User: The target is a bacterial plasmid stabilization protein: MKRNLVPSSNFIRLLKRINKKHPELENTILKILEILSHNPFDSRLKTHKLKAKFEGCYSCVVGYDLRILIKFIDKFDNETKSKSEDILLLTIGKHDEVY

The starting binder is a nanobody: EVQLVESGGGVVQPGGSLRLSCAASGFTFSNDPMYWYRQAAGIERELIASIWGDDITLYVKSVKGRFTISRDNSENTMYLQMNSLRAEDTGLYYCAKDPSPSSSSSSRGGTANEYWGQGTLVTVSS

Modelled complex:
């Protein structure tokens, strides 16, 4: 099942910075985002739940040192009577910078 | 109703160029990510490029430096400029968008990247 990725303004700003500063990671970031949209708990992402001030959020691995923080948002479409799940992309950065 | 229509495909010699278009209706482009996929015969679709916000682009290695993704929100159209084409670029090219609850395709309900266009065929042959 594919899921919508909903970037926050913070995520967009940081992605732009990373893409400029670390262009070598571009291919990896794109592939991780595709995996994330298909299965956020794919073993390659090493997704784990965060605690304390990040309660309700998850951390996903990107490349060697980068993480993406996400939150799941449930949606329901009354016309189709179907459920879907959006992935809010909160931030991206090095381990020390995103926590 | 959400629709994506690709166009601009054709037959081109190696080293040539093509510009693909993805016209959207039923929704308006915004800062939402949009994607280009391609599919060679007998192979699963592969994500090759995405555009995020106004000008942030991500490419896979096989097309980086040769392909340029862009979008024009005033025309509700996304583009893929393909330069230095190679035989391995031959395939059916698709654009994709994250669905919204009220803008599902002709079937109601959906998830990310479930809205596919019809595809436009690119053939690179000598």
């Amino acid at each position: 099942m594919k899921r919508n990725l909903v970037p926050s303004s913070n995520f967009i700003r940081l992605l732009k910075r990373i893409n400029k500063k670390h262009p070598e990671l571009e291919n990896t970031i794109l592939k991780i985002l595709e995996i994330l949209s298909h299965n956020p708990f794919d073993s390659r992402l090493k997704t784990h739940k965060l605690k304390a001030k990040f309660e309700g959020c998850y951390s996903c691995v990107v490349g060697y040192d980068l993480r993406i923080l996400i939150k799941f948002i449930d949606k329901f479409d009354n016309e189709t009577k179907s459920k879907s799940e959006d992935i809010l992309l909160l931030t991206i950065g090095k381990h020390d910078e995103v926590y | 109703e959400v629709q994506l229509v690709e166009s601009g495909g054709g037959v081109v010699q190696p080293g040539g160029s093509l510009r693909l278009s993805c016209a959207a209706s039923g929704f308006t482009f915004s800062n939402d990510p949009m994607y280009w996929y391609r599919q060679a015969a007998g192979i699963e679709r592969e994500l090759i490029a995405s555009i995020w916000g106004d000008d942030i682009t991500l490419y896979v290695k096989s097309v980086k430096g040769r392909f340029t993704i862009s979008r024009d929100n005033s025309e509700n159209t996304m583009y893929l400029q393909m330069n230095s084409l190679r035989a391995e670029d031959t395939g059916l090219y698709y654009c994709a968008k994250d669905p919204s609850p009220s803008s599902s395709s002709s079937s109601r309900g959906g998830t990310a990247n479930e809205y596919w266009g019809q595809g436009t065929l690119v053939t690179v042959s000598s």

Where do they meet?

Advisor: Mainly at the binder's CDR2. Numbering each chain sequentially, without an antibody scheme, binder W52 rests on a hydrophobic patch of target P7, F11, L15, L33 and L89. Binder I56 and L58 lie against the target's helices, while CDR3 reaches its N-terminal segment. All structures and outcomes here come from computational predictions of the interface, not from measurements.

User: Does W52Y/Y59E/P99V render the binder less effective?

Advisor: Yes, far less effective, by prediction. In the parent sequence, W52 covers the hydrophobic patch, the Y59 backbone hydrogen-bonds to target E26, and P99 in CDR3 grazes target N4. The mutant cannot be placed reliably, so no single mutation can be blamed. None is kept.

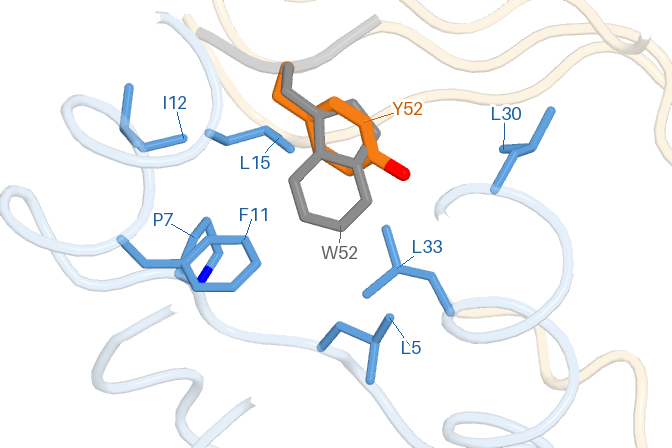
W52Y laid onto the parent's pose near target P7, F11, L15 and L33, with the old side chain gray, the new one orange and target residues blue. Only one of the repeated predictions is pictured each time, with dashes for its possible hydrogen bonds; the text follows the consensus of the predictions, so the two can differ.

User: How would you characterise the impact of D98Y/A112S on the bound state?

Advisor: It is predicted to be stabilised, and this becomes the parent sequence. In CDR3, Y98 gives up aspartate's hydrogen bond to the target's L5 backbone and lies against target K2 as well as N4. S112 loses alanine's light touch on target N4. The binder shifts, and its Y37 gains a hydrogen bond to target E34. Neither mutation can be credited alone.

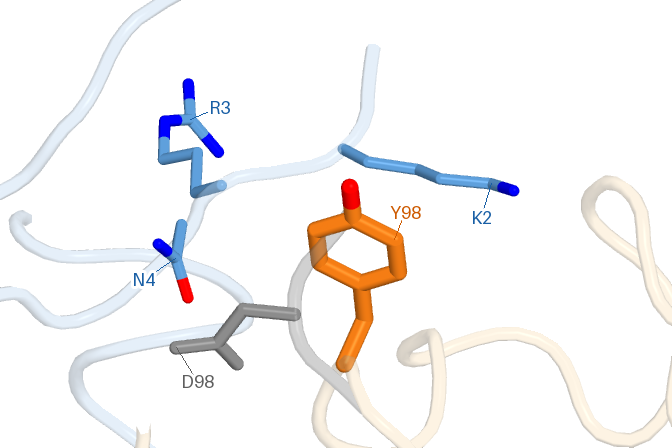
D98Y near target K2, R3 and N4, with the old binder laid onto the new pose.

User: Is binding impaired by W52F/I56F?

Advisor: No, predicted binding is preserved, though the parent sequence stays. The smaller F52 reaches only P7 and L33 of the target patch, while F56 adds target I12 to its contacts with L15 and K16. Binder T57 loses its backbone hydrogen bond to target N19. Gains and losses may offset each other.

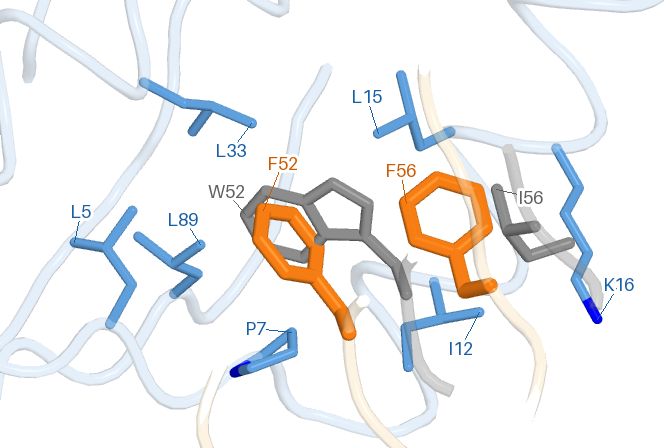
W52F/I56F among target P7, I12, L15, K16 and L33.

User: If L58V/Y59K/E114D went into the binder, would the complex be more or less stable?

Advisor: Less stable in the model, so these are dropped. V58 loses leucine's packing against target E26 and L30, and K59 loses the backbone bond to E26. The binder sits differently, with D114 in CDR3 forming a salt bridge to target K75 where glutamate lay against target K2. Valine may be too short to reach the helix, but its effect is not isolated.

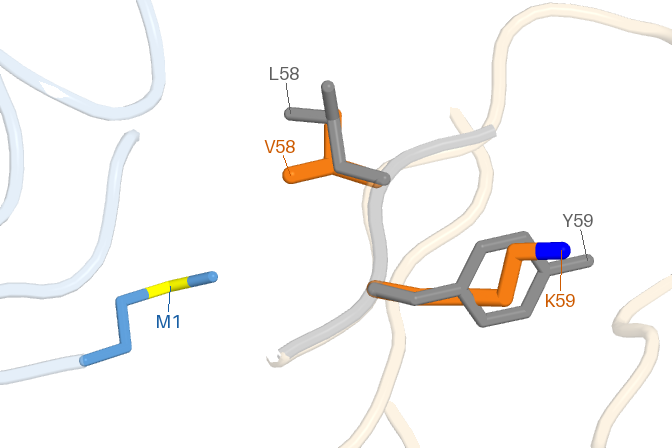
L58V/Y59K with target M1, the old binder laid onto the new pose.

User: Does I56V strengthen binding?

Advisor: Yes, it strengthens predicted binding and joins the parent sequence. Valine, one carbon smaller, touches target L15 and K16 just as isoleucine does, and binder Y37 loses its bond to target E34. These contacts don't explain the gain.

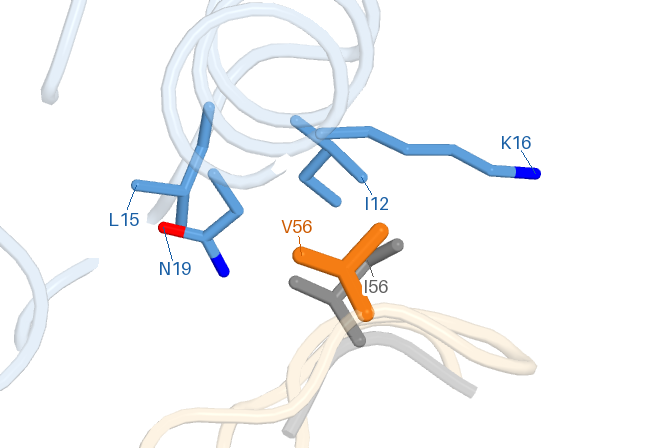
I56V beside target I12, L15, K16 and N19.

User: After V56Y/Y98E/P101L, does the binder bind more or less avidly?

Advisor: Far less avidly, the prediction suggests, so the parent sequence stands. The mutations put a bulky ring where V56 meets target L15 and K16, a charge where Y98 brushes target N4, and leucine at a CDR3 position with no lasting contact. No trustworthy arrangement emerges to show which matters.

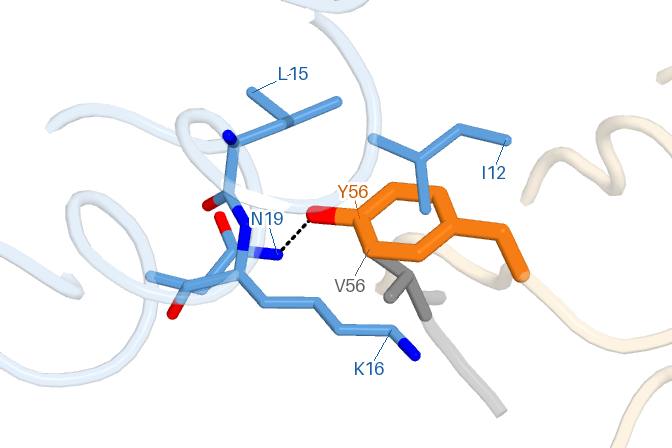
V56Y beside target I12, L15, K16 and N19.

User: Does Y59F/P99A/P101N make the binder less effective?

Advisor: No, it is predicted to be more effective, and all three carry forward. F59 keeps the backbone bond to target E26, which needs no side-chain hydroxyl. A99 only grazes target N4, where proline rested against R3 and N4, and N101 newly brushes target K75 and D77. The pose shifts. Removing two prolines may let CDR3 settle better, though that is an inference.

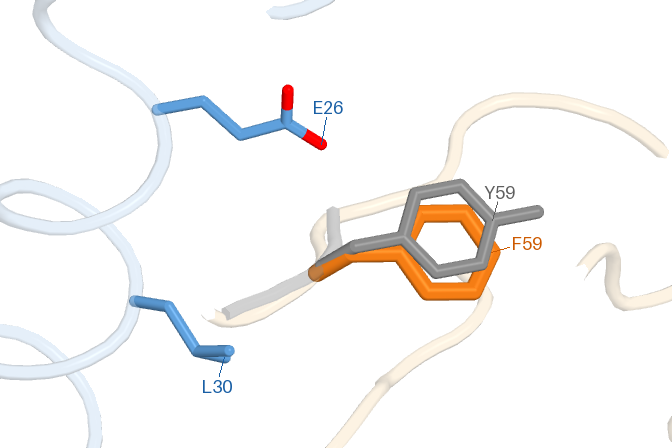
Y59F near target E26 and L30.

User: What does T111L do to the bound state?

Advisor: It destabilises the modelled complex and is not kept. T111 in CDR3 has no lasting target contact, whereas leucine reaches target M1 and S84. Meanwhile, binder D32 loses its hydrogen bond to target N4, which may cost more than the new packing provides.

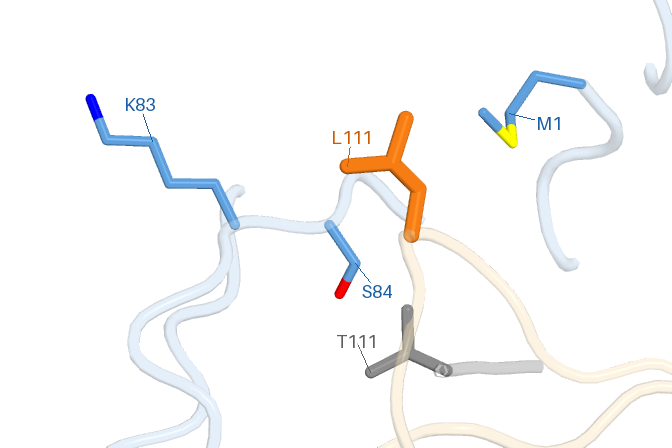
T111L near target M1, K83 and S84, with the old binder laid onto the new pose.

User: Is binding impaired by W52L/D55F/T57A?

Advisor: Yes, severely in the prediction, and the mutant is discarded. It removes the broad W52 ring from the hydrophobic patch and the D55 charge that pairs with target K16. It also shortens T57, whose backbone bonds to target N19. The first two are plausible causes, but there is no dependable structure to check.

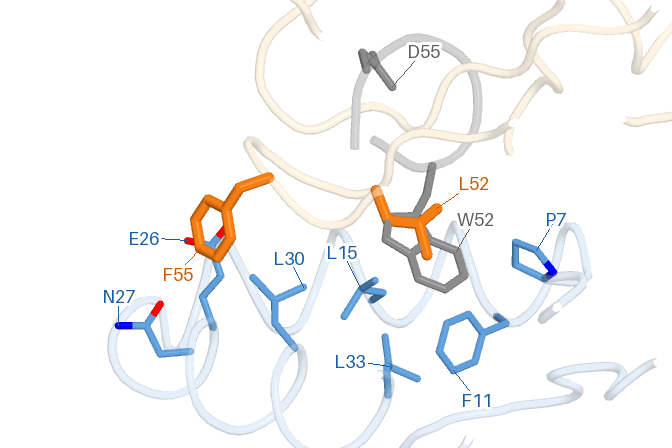
W52L/D55F with target P7, F11, L15, L30 and L33.

User: With V56I/Y98D, would the complex be more or less stable?

Advisor: Less stable, as computed, so neither reversion stays. I56 touches target I12, L15 and K16, as valine now does. D98 forms a salt bridge with target K2 and regains the bond to the target's L5 backbone. However, the binder shifts, and its D32 and Y37 lose hydrogen bonds to target N4 and K2. New charge pairs do not guarantee a better interface.

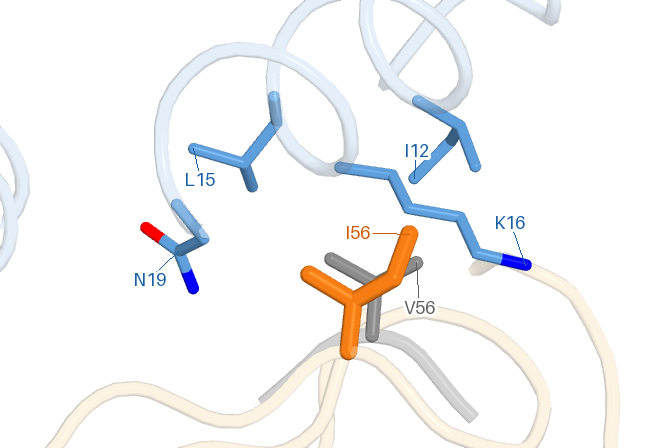
V56I beside target I12, L15, K16 and N19.

User: Does V56D/Y98L/A99N strengthen binding?

Advisor: No, predicted binding gets much weaker, and the parent sequence stays. V56 lies against target I12, L15 and K16, Y98 against target K2 and N4, and A99 just reaches N4. Burying aspartate beside hydrophobic side chains is probably costly, but the mutant's placement is too uncertain to confirm that.

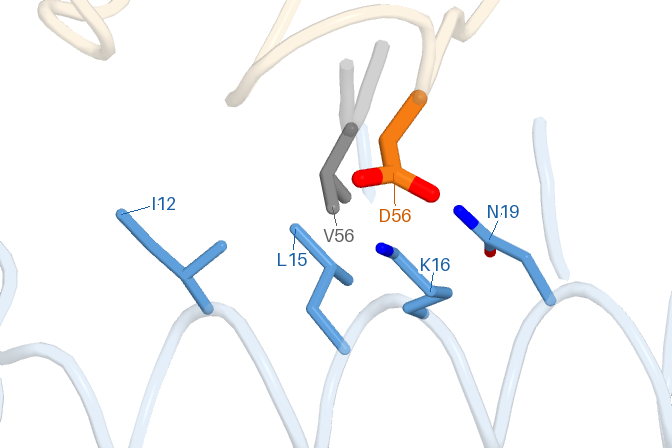
V56D beside target I12, L15, K16 and N19.

User: After N31V/T57N, is binding more or less avid?

Advisor: Much less avid in the model, so both are dropped. In CDR1, N31 rests on target I12, whereas V31 only skims target P7. N57 keeps the backbone bond to target N19, but neighbouring binder L58 loses target I29. Looser packing on the helices may contribute.

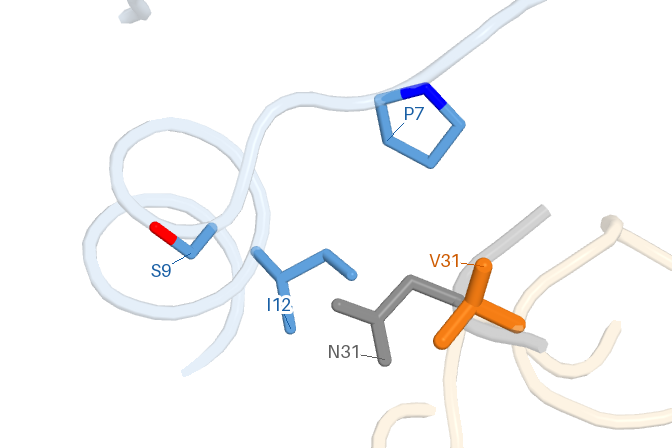
N31V near target P7, S9 and I12.

User: Does N113T render the binder less effective?

Advisor: No, it is expected to be about equally effective, and the parent sequence keeps N113. Threonine loses this CDR3 residue's hydrogen bond to the target's K2 backbone, suggesting that the bond is dispensable.

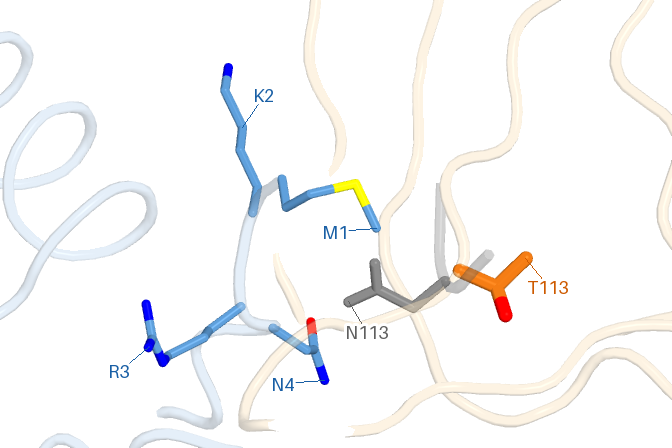
N113T near target M1, K2, R3 and N4.

User: How does F59Y affect the bound state?

Advisor: Its predicted stability is essentially unaltered, and F59 stays. Either residue bonds to target E26 through its backbone. Binder S112 gains hydrogen bonds to the target backbone at K2 and N4, without evident benefit.

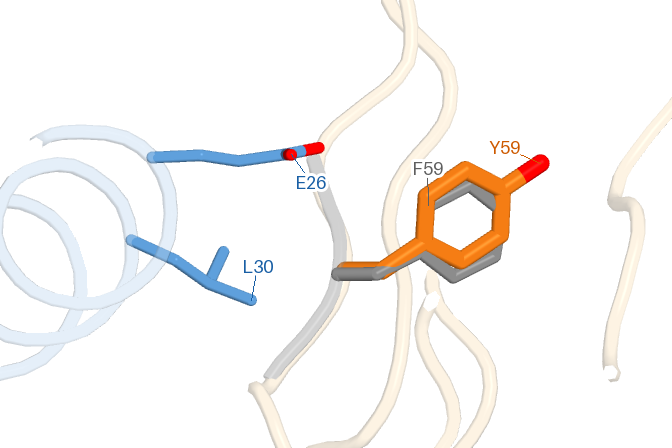
F59Y near target E26 and L30.

User: Is binding impaired by V56I alone?

Advisor: Yes, predicted binding is greatly impaired, so valine stays. Isoleucine keeps target L15 and K16 but loses I12. Binder W52 picks up that residue, while binder N31 loses it and L58 loses target I29. The extra carbon may disturb the surrounding packing. Since V56I/Y98D suffers less, its decline is no evidence against D98.

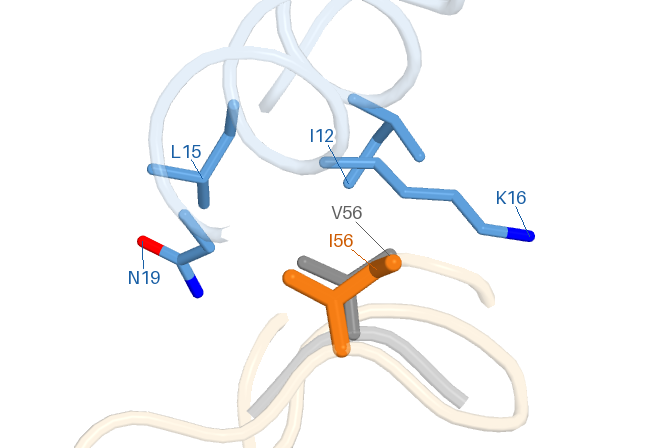
V56I beside target I12, L15, K16 and N19.

User: If E114Y went in, would the complex be more or less stable?

Advisor: Far less stable, by prediction, and it is not kept. E114 lightly touches target M1 and K2, whereas tyrosine lies against target H38. The binder shifts, its Y37 and Y98 leaving target K2 for E34 and S37, and its D32 losing the bond to target N4. The ring may draw the binder away from the target's N-terminus.

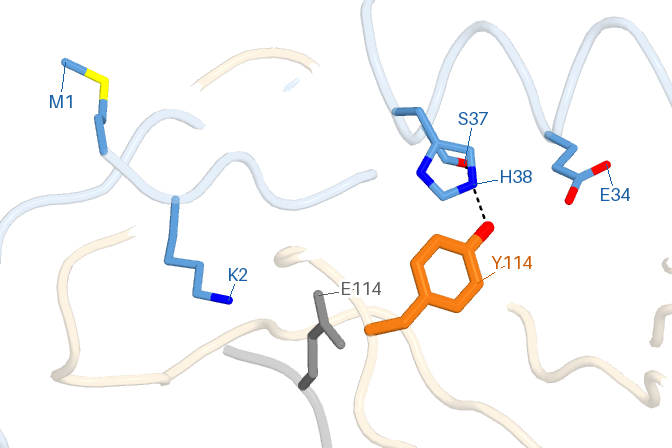
E114Y with target M1, K2, E34, S37 and H38.

User: Does Y35F/L58I/Y98R strengthen binding?

Advisor: No, computed binding gets much weaker, leaving the parent sequence in place. F35 in CDR1 loses a faint contact with target L5. I58 keeps target L15, E26 and L30 but loses I29, and R98 leaves target K2 and N4 to hydrogen-bond with S37 and H38. In the shifted pose, binder N31, D32 and Y37 also lose contacts. The mutations' separate shares are unknown.

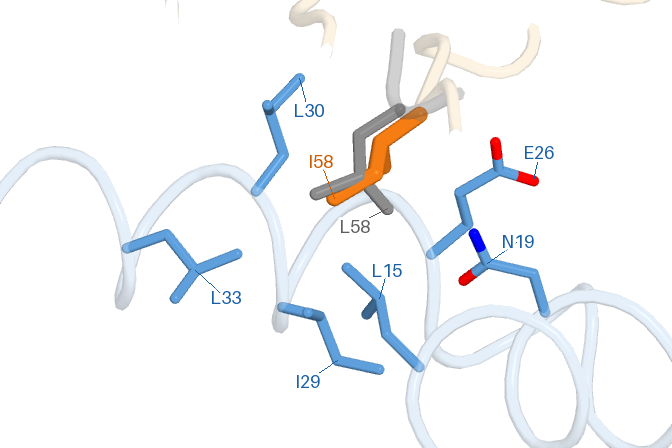
L58I among target L15, E26, I29 and L30.

User: Which design is best overall?

Advisor: The one carrying I56V/Y59F/D98Y/P99A/P101N/A112S, predicted to bind far better than the start: EVQLVESGGGVVQPGGSLRLSCAASGFTFSNDPMYWYRQAAGIERELIASIWGDDVTLFVKSVKGRFTISRDNSENTMYLQMNSLRAEDTGLYYCAKYASNSSSSSSRGGTSNEYWGQGTLVTVSS

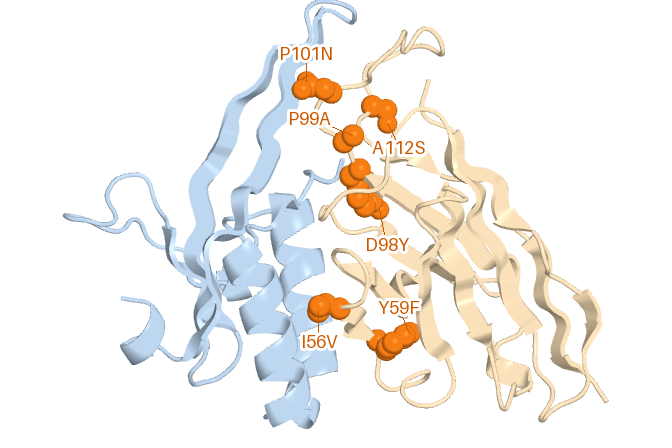
The final complex, with the target pale blue, the binder pale orange and side chains that differ from the start as orange spheres.

User: What does this target want from a binder?

Advisor: The predictions favour a hydrophobic CDR2 core: an aromatic at 52 on the patch around target P7 and L33, valine over isoleucine at 56 against target I12, L15 and K16, and leucine at 58 reaching target I29 and L30. Phenylalanines at 52 and 56 are tolerated as a pair in place of tryptophan and isoleucine.

Around that core, binder D55 and K64 pair with target K16 and E26, while the backbones of binder 57, 59 and 61 bond to target N19, E26 and N27. Position 59 accepts phenylalanine or tyrosine. The favoured design also holds target K2 and N4 through binder D32, Y37 and Y98, and lacks prolines at 99 and 101, though those contributions are not isolated.

The predictions disfavour leucine at 111 and tyrosine at 114, whose new contacts come at the expense of existing ones. They also disfavour combinations that strip the ring from 52, put a charge at 56, or shorten or reshape L58.